User: What is this target, and where does the binder sit on it?

Target sequence: MLASERLLEIKDKYGRKLHRIVPLELDEETLRLVLYLKDGTNLRITEQWLGETLERYSYYWLTSANELKVGWDNAPHHTQVVSFPHHKHIGKQSDVRPSQETSLEQVMLIVLADA

Starting binder sequence: MTNKEKAEKQINDILENKKLTKDEDGTLVLLLLDVDVMTEKDAKEVVKIIEKDPNDFKALRKLAKKILKEVAKEIGKDKDDYFQ

Predicted complex (target, then binder):
């Protein structure tokens, strides 16, 4: 999926529920975005696509002071978690837990809850 | 209407009339306009390029990448793993 197509898809799905979408990188199948949520938090998005397959992602949900709330990613560093390579960090990067959320759509259900 | 809004309208009118929507670089310029990250200066530069040659996709792509770098600097990019 091209980064431009993915940005358009994200804007169509979530744009009305967001304060602002800020693209930082749109390069073929790699995108980096910041989503500013209406509660003052932000979601830092990195996605690397290979055709229709999302090969690498990171979704980092931060406070307005840019402190970590929850970070979801699939970097293959944590072989000990049952959801490998998928995992999440709660409160700090050194905290590593299994994740049931493995897509932006699942993450957005959490970060937009009560928004 | 602000000078930025006038430039944005001119960009939209030219791109729609020239059918640049099939070209990825023309689509990228439209996306940057739609998410409102271009400055007035950036929008005027887009107008200059497309008035000279609306099919100068190399110039449009170069400008779009420049705009993204300016946005990243304004956001205060950090060296953290999850970037800021």
């Amino acid at each position: 999926m091209l980064a431009s197509e993915r940005l358009l898809e994200i804007k169509d799905k979530y744009g009305r529920k967001l304060h602002r979408i800020v693209p930082l990188e749109l390069d073929e199948e790699t995108l980096r975005l910041v989503l500013y949520l209406k509660d003052g938090t932000n979601l830092r998005i990195t996605e690397q696509w290979l055709g229709e397959t999302l090969e690498r992602y990171s979704y980092y949900w931060l406070t307005s002071a840019n402190e970590l709330k929850v970070g979801w990613d699939n970097a293959p560093h944590h072989t000990q978690v049952v959801s490998f390579p998928h995992h999440k960090h709660i409160g700090k990067q050194s905290d590593v837990r299994p994740s049931q959320e493995t897509s932006l759509e699942q993450v957005m259900l959490i970060v937009l809850a009560d928004a | 209407m602000t000078n930025k809004e006038k430039a944005e309208k001119q960009i939209n009118d030219i791109l729609e009339n020239k059918k640049l929507t099939k070209d990825e670089d023309g689509t990228l310029v439209l996306l940057l306009l739609d998410v409102d990250v271009m400055t007035e200066k950036d929008a005027k530069e887009v107008v200059k390029i497309i008035e000279k040659d609306p099919n100068d996709f190399k110039a449009l792509r170069k400008l779009a990448k420049k705009i993204l770098k300016e946005v990243a600097k304004e956001i205060g990019k950090d060296k953290d793993d999850y970037f800021q």

Reply: The target is a bacterial DUF2442 domain-containing protein. Its site spans a helix bearing Ser4, Leu8 and Lys11, a largely nonpolar strand from Val22 to Leu26, and further strands carrying Arg44, Tyr60 and Leu62. The 84-residue minibinder, our initial running best, meets it with helices 2 and 4 and a C-terminal loop. All structures and binding effects here are computed, and none of these binders has been made or measured.

User: Characterise the effect of L31H with F83D on binding.

Reply: Predicted binding suffers. In the running best, binder Leu31 rests against target Ser4 and Leu8, and binder Phe83 against target Leu24, Arg32, Arg44 and Ile45. The variant cannot be placed reliably. Making both nonpolar contacts polar plausibly hurts, but the two effects cannot be separated.

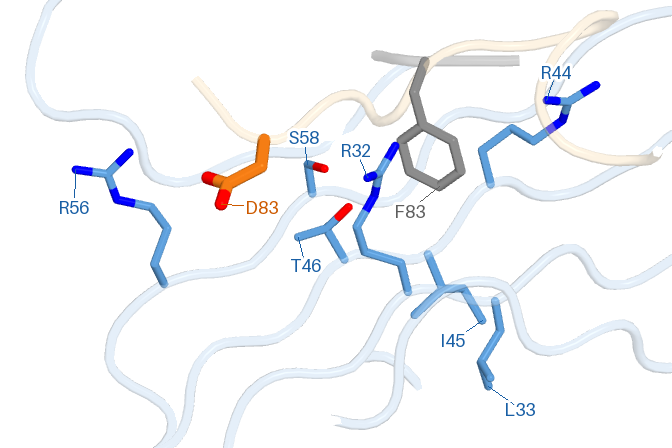
F83D laid onto the earlier pose, with the old side chain gray, the new one orange and target residues, including Arg32, Arg44 and Ile45, blue. In every panel, a dashed line is a polar contact in that particular model; the discussion ignores those that don't recur across predictions.

User: Is binding preserved in the R61L, I75L variant?

Reply: No, it is predicted to fall. Binder Arg61 has no stable target contact, while Ile75 lies against target Val22 and Leu24. Leucine's different branching may fit less well, or losing arginine may affect helix 4 itself; the variant's position is too uncertain to tell.

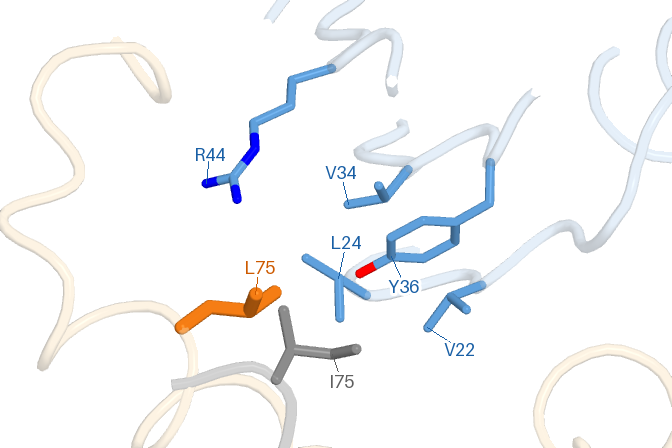
I75L with target Val22, Leu24 and Tyr36.

User: I only have budget for variants that improve binding. Does L31Y with L68F qualify?

Reply: It doesn't; predicted binding goes down. Binder Leu31 meets the target helix, and binder Leu68 covers target Pro23 and Leu26. No dependable arrangement emerges with the aromatic rings, which may be too bulky at either spot.

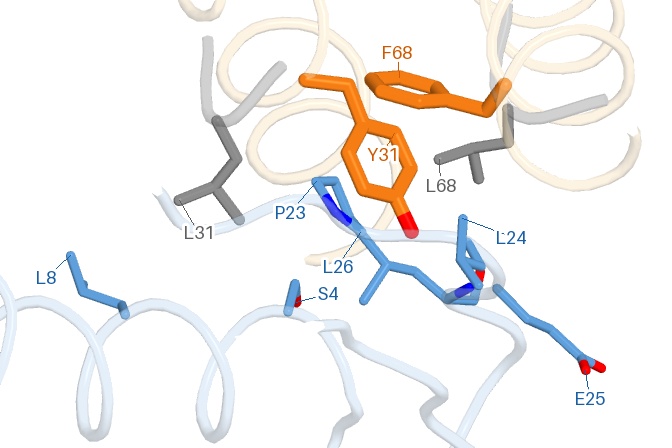
L31Y and L68F laid onto the earlier pose, near target Ser4, Leu8, Pro23 and Leu26.

User: Is binding worse or better with D34K and L68Y?

Reply: Far worse, as modelled, with no clear binding position. Binder Asp34 only grazes target Lys11, but a lysine there could repel it. Tyrosine at binder position 68 may also crowd target Pro23 and Leu26.

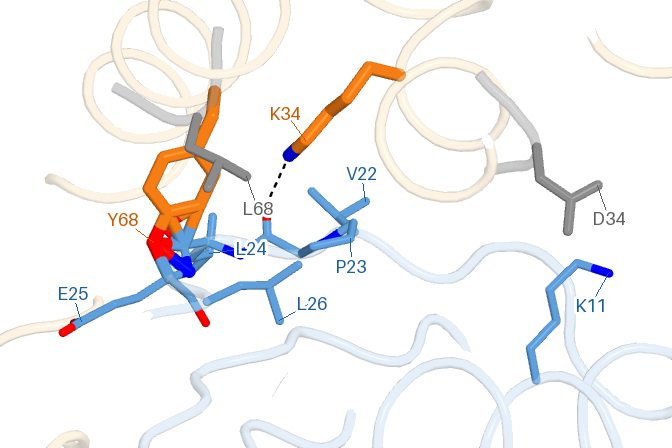
D34K and L68Y with target Lys11, Pro23 and Leu26.

User: Characterise the effect of V71W with F83E.

Reply: Predicted binding suffers badly, and the new contacts are unresolved. Binder Val71 skims target Val22, Pro23 and Leu24, where tryptophan may lack room, while glutamate puts a charge in place of binder Phe83's ring. Either could be responsible.

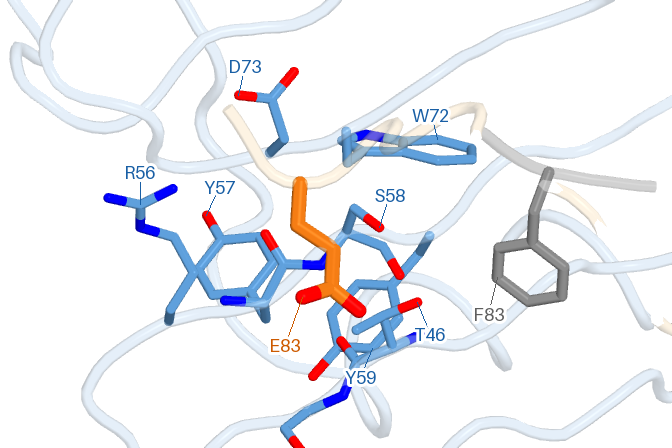
F83E laid onto the earlier pose, near target Thr46, Arg56 and Ser58.

User: Is binding preserved with F83Q alone?

Reply: Yes, it is predicted to be essentially preserved, and the start remains the running best. Binder Gln83 gives up the ring's contacts and just brushes target Gln93. The binder shifts, however, and its Asp80 gains a salt bridge to target Arg32, which may compensate. The ring therefore seems dispensable.

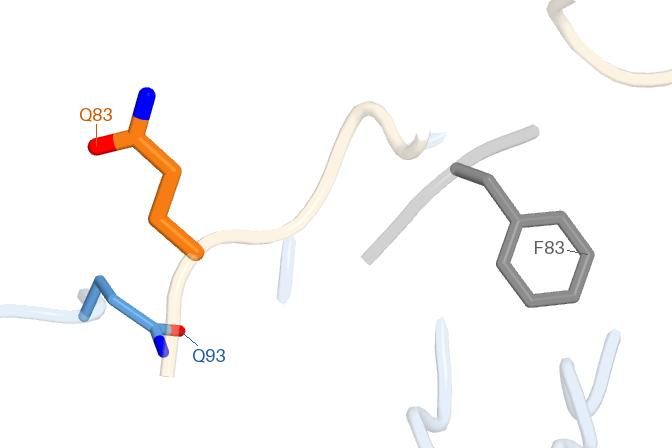
F83Q near target Gln93, with the old binder laid onto the new pose.

User: Does R61A with F83Y earn a place in my budget?

Reply: It doesn't; computed binding goes down, leaving no trustworthy geometry. Tyrosine adds a hydroxyl to the ring that lies by target Arg44 and Ile45. Binder Arg61 has no lasting target partner, yet both variants replacing it fare worse, so it may have a role the contacts don't show.

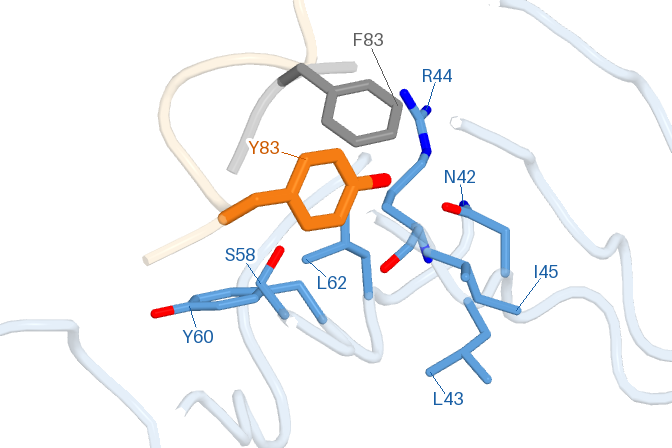
F83Y laid onto the earlier pose, near target Arg44, Ile45 and Tyr60.

User: Is binding worse or better with E24D and K77E?

Reply: Neither; the prediction is about unchanged, so these are not kept. Binder position 24 loses a faint contact with target Leu2, and K77E removes a positive charge near target Arg32 without forming a steady pair. As the binder shifts, its Lys22, Val29 and Leu68 reach target Glu5, Leu7 and Glu25 respectively, while its Phe83 leaves target Arg32, Arg44 and Ile45. Gains and losses may cancel.

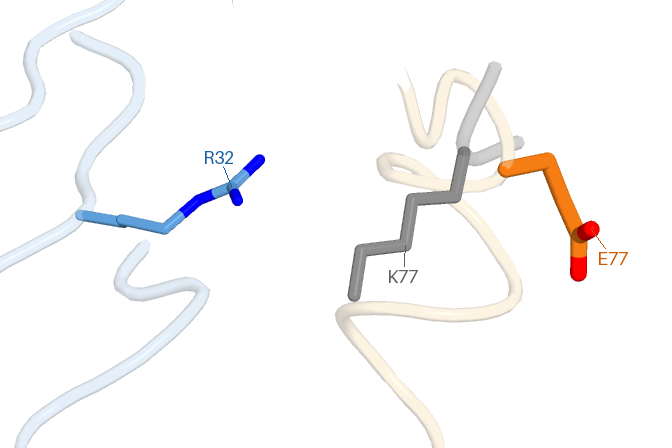
K77E with target Arg32.

User: Characterise the effect of L68Y with Q84E.

Reply: Binding is expected to suffer greatly, and the binder has no convincing placement. Its Gln84 makes no persistent contact, whereas its Leu68 sits on target Pro23 and Leu26. Both variants containing L68Y fall steeply, which casts suspicion on the tyrosine without isolating it.

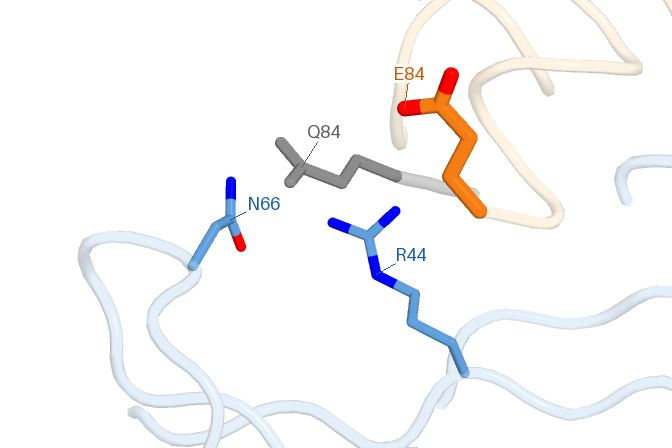
Q84E laid onto the earlier pose, near target Arg44 and Asn66.

User: Is binding preserved in the D25E variant?

Reply: Preserved and greatly improved, by prediction, so this becomes the running best. Binder Asp25 has no regular partner, but glutamate reaches target Leu8. The charge is the same, so the extra methylene probably supplies reach and some nonpolar surface. Binder Val29 also gains contact with target Lys11, and binder Leu68 with target Glu25.

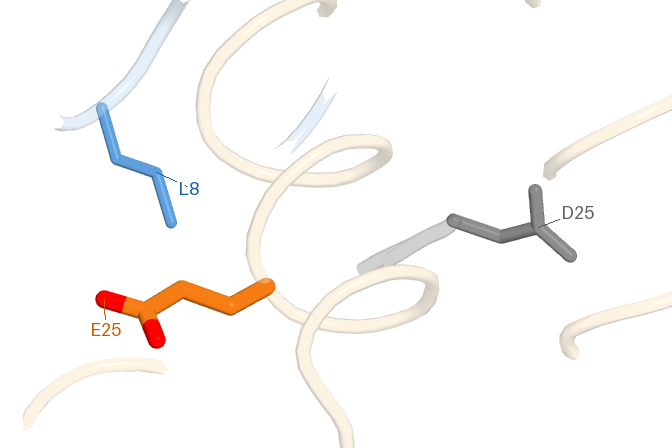
D25E near target Leu8, with the old binder laid onto the new pose.

User: On my budget, does adding D23K and L68M qualify?

Reply: It qualifies; predicted binding goes up sharply, and both changes join the running best. Binder Asp23 hardly reaches target Ser4, whereas Lys23 lies along target Leu2 and forms a salt bridge with target Glu28. Binder Met68 keeps leucine's contacts with target Pro23, Leu24 and Glu25, and its flexible, unbranched chain may fit them better. Binder Val29 and Leu30 also pick up target Leu7, and binder Val37 meets target Arg20. The credit belongs to the pair.

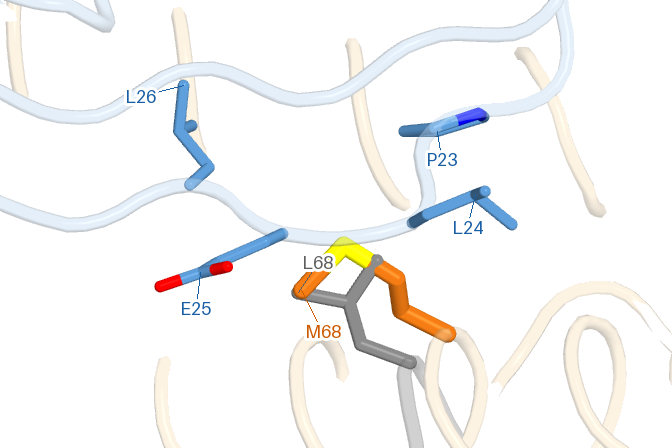
L68M with target Pro23, Leu24, Glu25 and Leu26.

User: Is binding worse or better with K22V and L30A?

Reply: Better, as computed, and both are carried forward. Binder Val22 touches target Glu5, as lysine does. Binder Ala30 keeps target Pro23 but gives up Leu7 and Leu26. Elsewhere, binder Ala72 gains target Leu24, while binder Val29 and Val37 lose target Leu7 and Arg20. A smaller residue may let the helices settle differently, but the contacts don't clearly explain the gain.

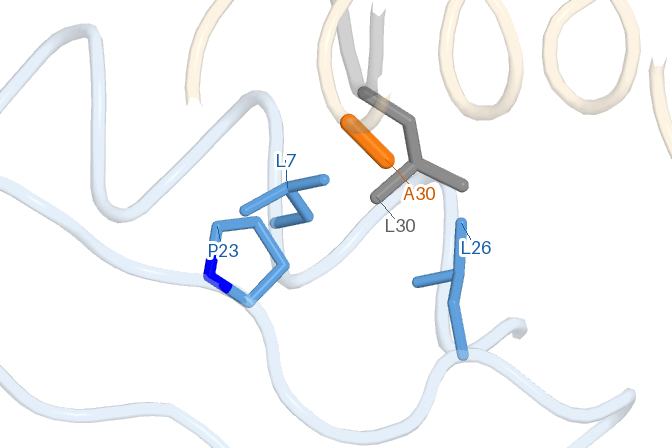
L30A with target Leu7, Pro23 and Leu26.

User: Characterise the effect of K23T with D80E.

Reply: Predicted binding is essentially unaltered, and the running best stands. The salt bridges from binder Lys23 to target Glu28 and from binder Asp80 to target Arg44 both disappear. Thr23 only skims target Leu2 and Ser4, and Glu80 finds no steady partner. These bridges may add little, as is common when water competes for the charges.

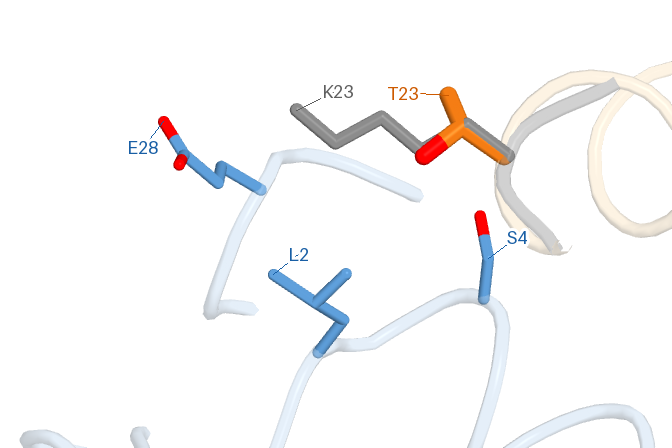
K23T with target Leu2, Ser4 and Glu28.

User: Is binding preserved in the K23V, Y82K variant?

Reply: Yes, modelled binding holds about level, so neither change is kept. Binder Val23 lacks the salt bridge and lightly touches target Leu2 and Ser4. Binder Tyr82 nestles against target Tyr60, Leu62 and Leu68, whereas Lys82 merely grazes target Gln93. A new contact between binder Phe83 and that glutamine may offset some of the loss.

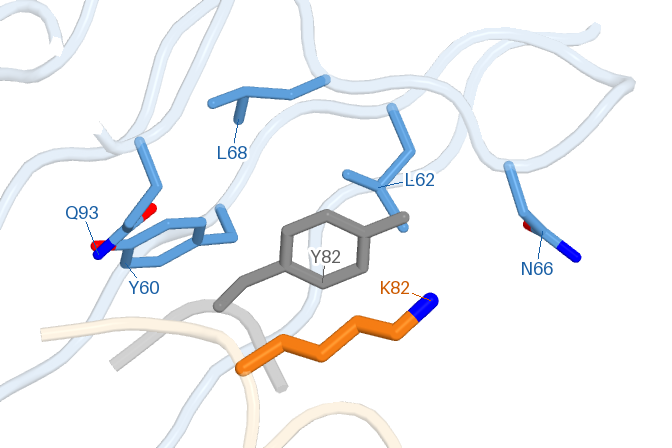
Y82K with target Tyr60, Leu62, Leu68 and Gln93.

User: Does K23N alone qualify for my budget?

Reply: It doesn't; predicted binding is flat, and the running best keeps lysine. Binder Asn23 trades the contacts with target Leu2 and Glu28 for a hydrogen bond to target Ser4. Lysine thus seems unnecessary, suggesting that the gain from D23K with L68M comes from methionine, from removing aspartate, or both.

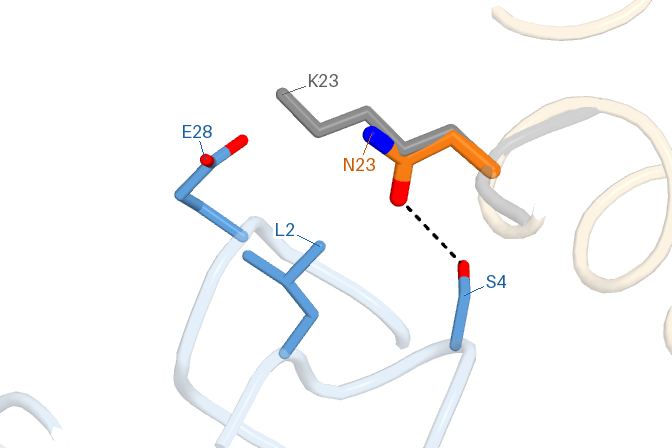
K23N with target Leu2, Ser4 and Glu28.

User: Is binding worse or better with V22H and I75Q?

Reply: Far worse in the prediction, with no well-defined complex. Binder Val22 touches target Glu5, and binder Ile75 rests on the target's own Val22. Polar glutamine probably suits that nonpolar contact poorly, though the bulkier histidine could also contribute.

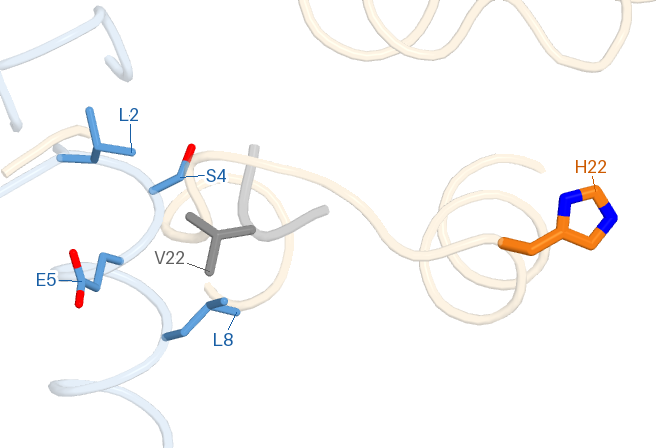
V22H laid onto the earlier pose, near target Leu2, Ser4, Glu5 and Leu8.

User: Which design is best overall?

Reply: The one carrying K22V, D23K, D25E, L30A and L68M. It is predicted to bind far better than the start, and its interface is modelled with confidence.

Its sequence: MTNKEKAEKQINDILENKKLTVKEEGTLVALLLDVDVMTEKDAKEVVKIIEKDPNDFKALRKLAKKIMKEVAKEIGKDKDDYFQ

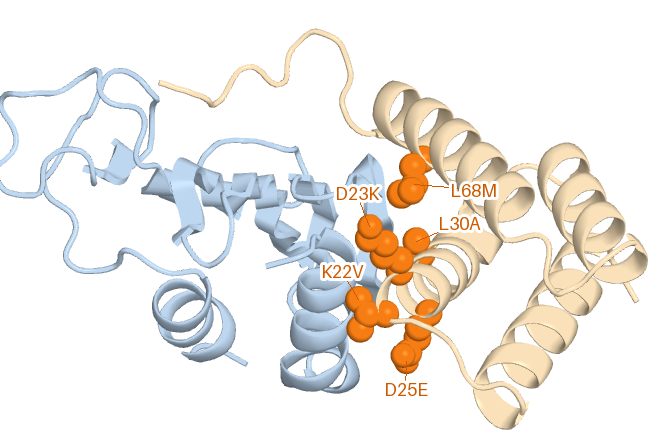
The whole final complex, with the target pale blue, the binder pale orange and side chains that differ from the start as orange spheres.

User: What does this target want from a binder?

Reply: The predictions favor nonpolar side chains of modest bulk along the target strand from Ile21 to Leu26, supplied by binder Ala30, Leu33, Met68, Ala72 and Ile75. Against the target helix, they favor glutamate at binder position 25, long enough to reach target Leu8, with valines at binder positions 22 and 29. Only D25E shows its benefit in isolation.

Binder positions 23, 80, 82 and 83 contact the target but tolerate some substitutions, so their particular salt bridges and rings look optional. The predictions argue against aromatic rings at binder position 68 and against replacing Ile75 with leucine or glutamine. They also suggest caution with histidine or tyrosine at 31, tryptophan at 71, acids at 83 and the loss of Arg61. All these warnings rest on paired changes.